User: The target is the protein with UniProt accession Q9YH85.

Target sequence: ASCIVSGYGHYLTFDGFSFDFQSSCALVLCTTIHGACERSDTFPTFTVTVTAKNEDRDTSLACVVKQVEVEVFNYYIVIHRAYKYTVMINNERLYLPLKLGQGKVNIFAFGFHIVVETDFGLKVVYDWKTFLSVTIPRSFQNLTYGLCGRYNGNPDDDLVAAGGTPRFGVTDFVQSWAKRDTFCR

Starting antibody Fv: VH: QVQLVQSGAEVKKPGSSVKVSCKASGGTFSSYFMSWVRQAPGQGLEWIGAIIPEFGIANYNAKFQGRVTITVDKSTTTAYMELSSLRSEDTAVYFCARESGDEYSYGMDVWGQGTTVTVSS VL: DIQMTQSPSSLSASVGDRVTITCKASQSIYSYLNWYQQKPGKAPKFLIYAASSLQSGVPDRFSGSGSGTDFTLTISSLQPEDFATYFCQQSYDEPYTFGQGTKLEIK

Backbone model:
Amino acid sequence: ASCIVSGYGHYLTFDGFSFDFQSSCALVLCTTIHGACERSDTFPTFTVTVTAKNEDRDTSLACVVKQVEVEVFNYYIVIHRAYKYTVMINNERLYLPLKLGQGKVNIFAFGFHIVVETDFGLKVVYDWKTFLSVTIPRSFQNLTYGLCGRYNGNPDDDLVAAGGTPRFGVTDFVQSWAKRDTFCR
Amino acid sequence: QVQLVQSGAEVKKPGSSVKVSCKASGGTFSSYFMSWVRQAPGQGLEWIGAIIPEFGIANYNAKFQGRVTITVDKSTTTAYMELSSLRSEDTAVYFCARESGDEYSYGMDVWGQGTTVTVSS
Amino acid sequence: DIQMTQSPSSLSASVGDRVTITCKASQSIYSYLNWYQQKPGKAPKFLIYAASSLQSGVPDRFSGSGSGTDFTLTISSLQPEDFATYFCQQSYDEPYTFGQGTKLEIK
Repeated sequence: ASCIVSGYGHYLTFDGFSFDFQSSCALVLCTTIHGACERSDTFPTFTVTVTAKNEDRDTSLACVVKQVEVEVFNYYIVIHRAYKYTVMINNERLYLPLKLGQGKVNIFAFGFHIVVETDFGLKVVYDWKTFLSVTIPRSFQNLTYGLCGRYNGNPDDDLVAAGGTPRFGVTDFVQSWAKRDTFCR
Repeated sequence: QVQLVQSGAEVKKPGSSVKVSCKASGGTFSSYFMSWVRQAPGQGLEWIGAIIPEFGIANYNAKFQGRVTITVDKSTTTAYMELSSLRSEDTAVYFCARESGDEYSYGMDVWGQGTTVTVSS
Repeated sequence: DIQMTQSPSSLSASVGDRVTITCKASQSIYSYLNWYQQKPGKAPKFLIYAASSLQSGVPDRFSGSGSGTDFTLTISSLQPEDFATYFCQQSYDEPYTFGQGTKLEIK
């Protein structure tokens, strides 16, 4: 299943629920880590975080996807639109293509996109501007949280806040998935 | 092995449009980028644009922006390229090509046979 | 756009010769450089990717080298089937661009 962020703050969850929200916060899009120590030994753990911003000089334009962060295995990967065809990995900037952990994570350019793939089927595709998709295999059904929802075939329960409490308002839902250490709205 | 089969030759008048099809068979379609490349008679190769079939998102060479539309039909595993406002200089062979899915190979590893488009009065 | 300039535009050689074709990018493209072979009336055939890696099924007499801006395709011992036009292509940044081609003819 795929979760999509597109320009102007449009989100489509794994279960097909769509909502709009504009925020400059770093937002958790998809994570298998919900609460401390949940079942990391059973499945690979990962977190994908998106930061959107008006980066064009005309502040009346729609948001762009400024930065994508992928935490997986022992890698912290930061992809920033200002530094095309490079990524930060554990605080070191490296040029594409990259094969990490003998193929556990592959990072490469493909057409007009950067692609992050893992050996367990996580795939992150980002066009350096407004398009981001996160694809996960069916084995992660009911194992994910964040703005992409629960991946359980029910769009009505996709709005689960970071504390595990269901939220029905889009604003409260999105703000619950914002990382606290950013000065943002 | 994936094969790409394109639609047949077209003769068009200036100002009209042409839509070329490219049907994929024998392999995975949705996960590979599909590019369109043209070659004018006696000339080199020119990239027109590409599409990601899985998401239906296309990007275009700015030279063709506004005149070209690239689409896919996943149910028939077919990509399309439509070029409008045709001029005589659009006379060329148009190829579809699959981009390799290997992490270090960014080339076009499978090509269609080409579709000749002739634009004349 | 990144310009790709091939040298020479055409080349005459005999069977058994070693030939070298060069390709220069207008800016660094790292190793995102592909080579294709095209015979008249046919689609291009993918030969080399990532500057130096041979595509499956390509004979060992073909090799590629280079990084950054300067790249070379070498055919170590020409065979009759190698007389064709060769194109380099960068896959680093859009629009993808090709060199103008090098026509390799029999002497």

Model: Every structure and effect on binding described here comes from computation, not from measurement.

User: With sequential numbering, H: and L: marking the antibody chains and target residues unprefixed, what does H:I57Y + H:E103S do?

Model: The prediction stays equally poor. Neither the starting antibody nor this variant docks convincingly, so there are no contacts to compare. The start remains the parent.

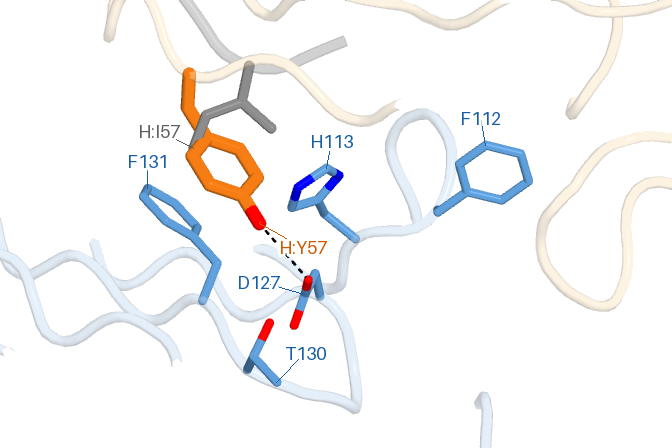
H:I57Y near Phe112, His113 and Phe131, with the old side chain gray, the new one orange and target residues blue. Only one of the repeated predictions is pictured each time, with dashes for its possible hydrogen bonds; only those that persist from model to model count as bonds in the text.

User: What about H:I57Y + H:A58T + H:G107A + L:E94N?

Model: Predicted binding is no better. These substitutions across three loops still yield no reliable placement, and the parent stays.

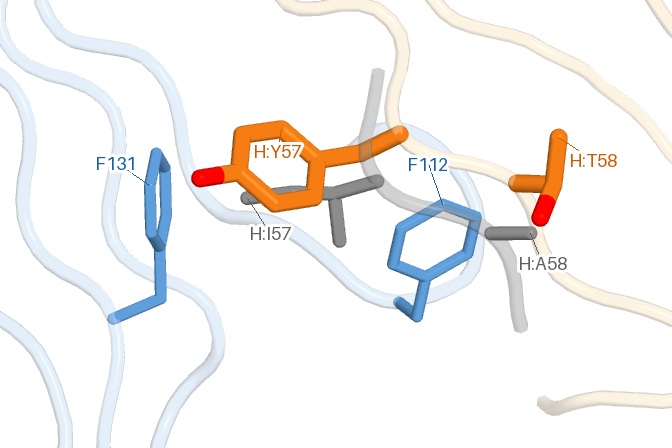
H:I57Y + H:A58T, shown with the target's Phe112 and Phe131.

User: And H:I57Y + H:D102R?

Model: The modelled interface improves greatly, making this the parent. The antibody now settles into place, with H:Tyr57 against Phe131 and H:Arg102 in a salt bridge with Glu117. Arginine plausibly suits an acidic spot that would repel aspartate. The tyrosine is insufficient in the earlier combinations, but neither substitution is tested alone.

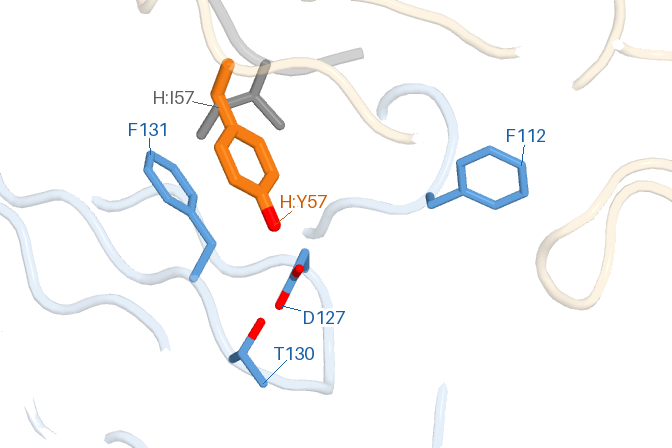
H:I57Y with the target's Phe112, Asp127, Thr130 and Phe131.

User: How does H:E103S + H:S105P fare?

Model: It is expected to hurt badly, so the parent stays. Neither original residue holds a steady target contact, yet the variant loses its defined placement. Proline may restrict the shape of CDR-H3, though the contacts offer no explanation.

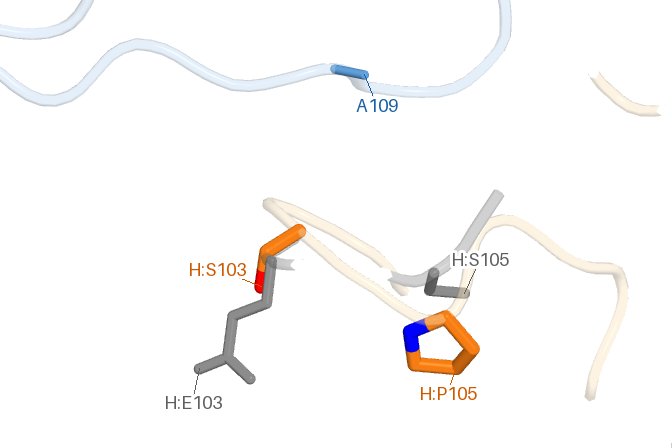
H:E103S + H:S105P, shown with the target's Ala109.

User: What does L:E94M do alone?

Model: It is predicted to diminish binding sharply and is dropped. In the parent, L:Glu94 rests against Phe112 and pairs with the charge of Lys129; with methionine, no dependable docking remains. This position may prefer a polar side chain.

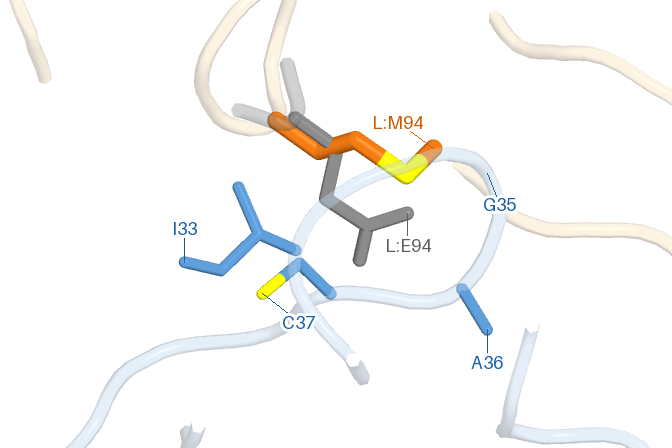
L:E94M, with the old binder overlaid on the new pose and the target's Ile33, Gly35, Ala36 and Cys37 drawn.

User: What happens with H:A50G + H:E103S + H:S105P?

Model: The modelled interface improves substantially, and this becomes the parent. Two previously unengaged positions join in: H:Ser103 makes a backbone-to-backbone hydrogen bond with Ala109, and H:Pro105 lies against Tyr85. The antibody shifts, bringing H:Ile52 onto Gly111 and H:Glu54 onto Phe110, though also near the like-charged Glu117. H:Phe33 leaves Phe110 and His113, and H:Phe55 leaves Ser133.

Only H:A50G separates this from round four, so it is decisive in this combination. Neither alanine nor glycine there steadily touches the target; removing the methyl group perhaps lets the loops rearrange.

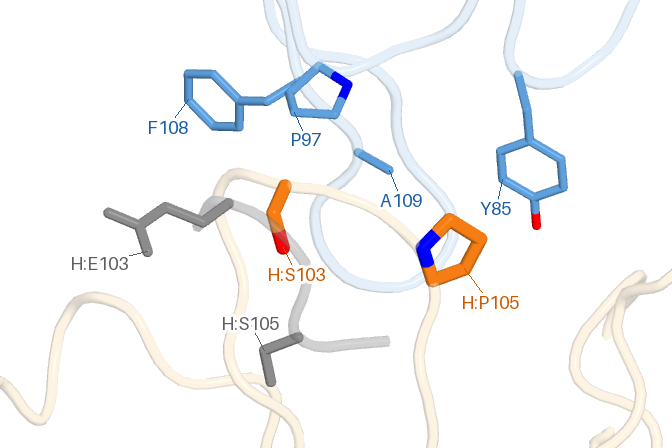
H:E103S + H:S105P with the target's Tyr85, Pro97, Phe108 and Ala109.

User: How about H:G101I + H:R102V + L:D93E + L:E94V?

Model: The modelled interface deteriorates severely, and the parent is kept. No credible pose survives. Valines cannot reproduce the salt bridges from H:Arg102 to Glu117 or L:Glu94 to Lys129. Isoleucine may crowd Ala109 and Phe110, which H:Gly101 only grazes, and lengthening L:Asp93 may disturb its pairing with Lys84. Any of these could contribute.

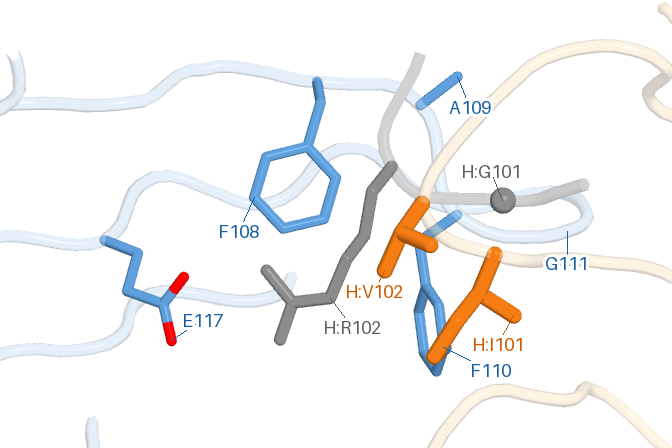
H:G101I + H:R102V with the target's Phe108, Ala109, Phe110 and Glu117.

User: And H:R102W + L:S91I?

Model: This pair is expected to hurt and is not retained. H:Arg102 lies against Phe108 and Phe110, bonds to the Ala109 backbone and pairs with Glu117, whereas tryptophan merely brushes Glu117. L:Ile91 gains a backbone hydrogen bond to Tyr85, which serine hardly reaches. The pose also shifts, trading H:Ile52 and H:Glu54 packing for new H:Phe33 and H:Phe55 contacts. Losing arginine's combination of reach and charge probably outweighs the gains.

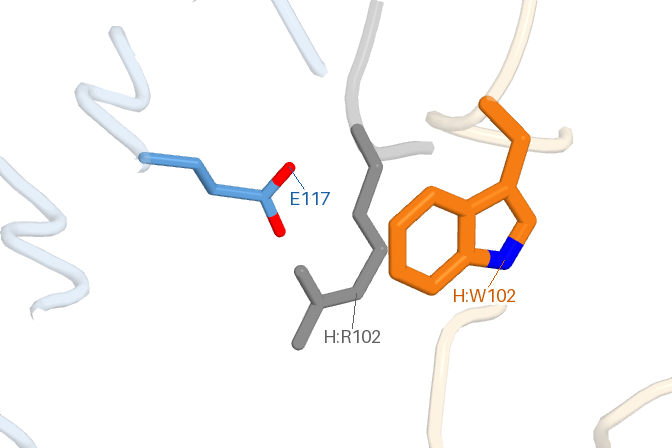
H:R102W near the target's Glu117, with the old binder overlaid on the new pose.

User: What comes of H:G27Y + H:S100P + L:Y30D + L:E94N?

Model: It is predicted to boost binding slightly and becomes the parent. L:Asn94 keeps the Phe112 contact without the Lys129 salt bridge, so losing that bridge alone seems not to explain the methionine result. The other three positions make no lasting target contact before or after. H:Phe33 regains Phe110 as H:Glu54 and H:Phe55 leave it, and H:Ile52 leaves Gly111. No single substitution can take the credit.

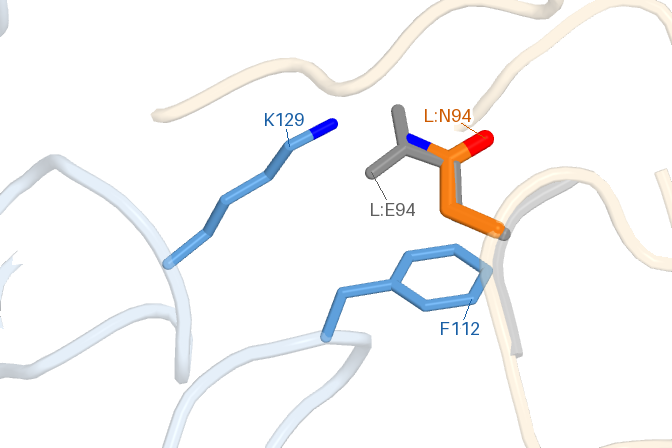
L:E94N with the target's Phe112 and Lys129.

User: What is the effect of H:S31D?

Model: Predicted binding is about the same, so the parent stays. Serine and aspartate both just skim Phe110, and the added charge finds no partner.

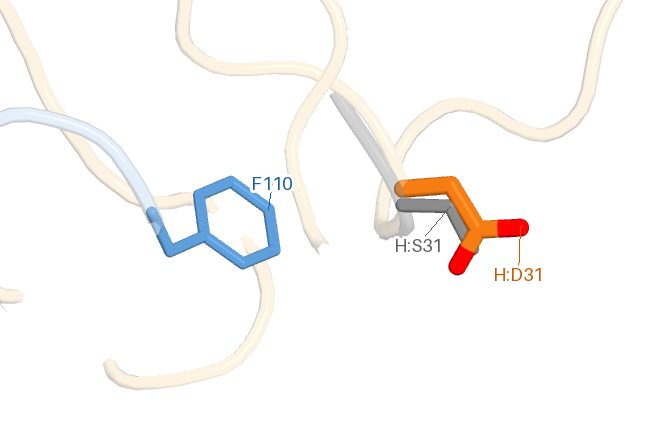
H:S31D beside the target's Phe110.

User: And H:F55L + H:S103V + L:N34A?

Model: The modelled interface fares much as before, and the parent stands. H:Leu55 gives up phenylalanine's packing against Val115 and only grazes Lys123. H:Val103 preserves the Ala109 bond, which needs only backbone atoms, and L:Ala34, like asparagine, has no steady contact. The H:Glu54 salt bridge to Lys123 disappears, perhaps offset by H:Tyr104 meeting Leu96 and L:Asp93 pairing with Lys129.

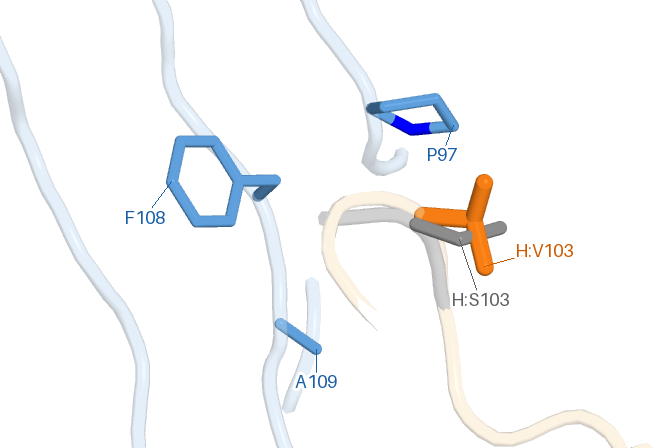
H:S103V with the target's Pro97, Phe108 and Ala109.

User: What about H:G107Y + L:L33V + L:N34A?

Model: The set is predicted to diminish binding and is left behind. None of these positions steadily engages the target in either design, so the effect looks indirect. H:Tyr106 gains Tyr85, but H:Pro105 loses it, H:Arg102 leaves Phe110, and the H:Ser103 bond to Ala109 breaks. A bulky ring replacing glycine may reshape CDR-H3.

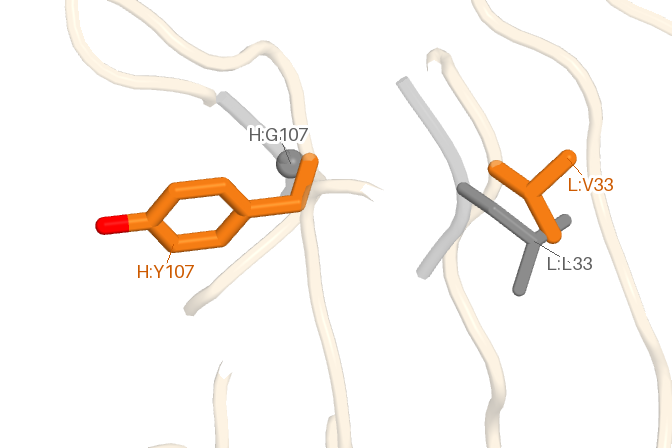
H:G107Y + L:L33V, with no target residue near enough to draw.

User: How does H:S103V + L:S91L compare?

Model: It is expected to make little difference, leaving the parent in place. Valine again keeps the backbone bond to Ala109, and L:Leu91 touches Tyr85 as lightly as serine does. H:Glu54 loses its Lys123 pairing at no evident cost.

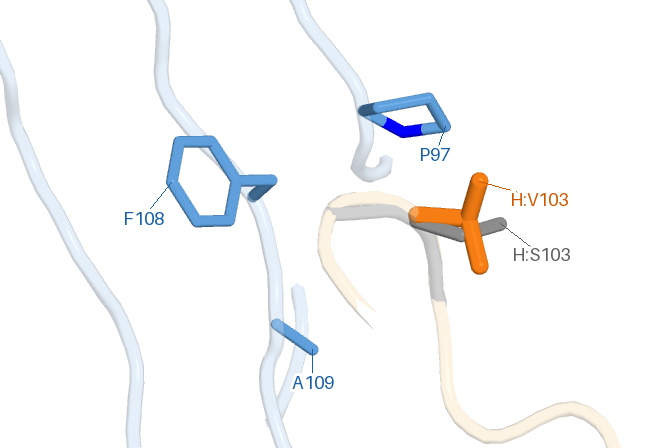
H:S103V beside the target's Pro97, Phe108 and Ala109.

User: And H:F55W + L:L33V + L:N34A?

Model: Modelled binding holds level, and the parent stays. H:Trp55 keeps Val115 and exchanges Lys123 for Phe110, suggesting room for either aromatic ring. The light-chain positions remain unengaged, and the H:Glu54 salt bridge is again lost.

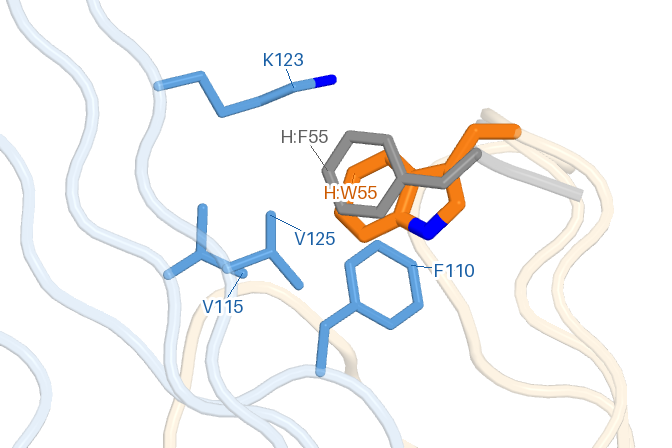
H:F55W with the target's Phe110, Val115, Lys123 and Val125.

User: Which design is best overall?

Model: The parent from round nine, predicted to bind far better than the start, with moderate confidence in its interface. It carries H:G27Y + H:A50G + H:I57Y + H:S100P + H:D102R + H:E103S + H:S105P + L:Y30D + L:E94N.

Its sequence: VH: QVQLVQSGAEVKKPGSSVKVSCKASGYTFSSYFMSWVRQAPGQGLEWIGGIIPEFGYANYNAKFQGRVTITVDKSTTTAYMELSSLRSEDTAVYFCAREPGRSYPYGMDVWGQGTTVTVSS VL: DIQMTQSPSSLSASVGDRVTITCKASQSIDSYLNWYQQKPGKAPKFLIYAASSLQSGVPDRFSGSGSGTDFTLTISSLQPEDFATYFCQQSYDNPYTFGQGTKLEIK

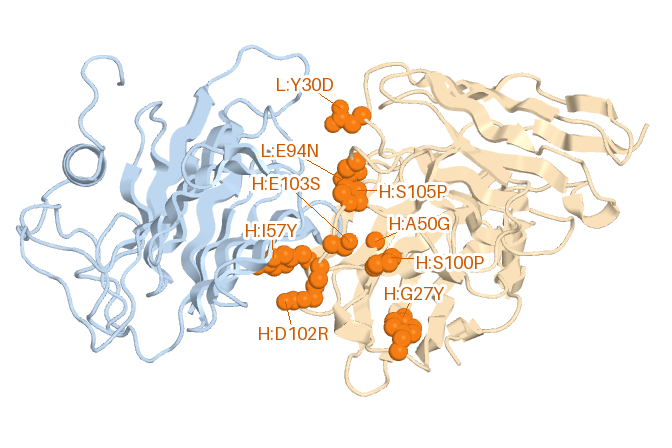
The whole complex, with the target pale blue, the binder pale orange and side chains that differ from the start as orange spheres.

User: What does this target want from a binder?

Model: The predictions favor a CDR-H3 that bonds to the Ala109 backbone, with H:Arg102 spanning Phe108 and Phe110 to reach Glu117. Serine or valine serves at H:103, and H:Pro105 suits Tyr85 when H:Gly50 accompanies it.

Around that loop, they favor aromatic packing: H:Tyr57 against His113, Val125 and Phe131; H:Phe33, H:Trp47 and L:Tyr96 around Phe112; and L:Tyr32 and L:Tyr92 on Tyr85. Acidic L:Asp93 complements Lys84, and polar asparagine or glutamate fits L:94. H:31 and H:55 tolerate the changes tried, and the H:Glu54 salt bridge appears dispensable.

The predictions argue against hydrophobic replacements at H:102 or L:94 and bulk in place of H:Gly101 or H:Gly107, although among these only L:E94M is tested alone.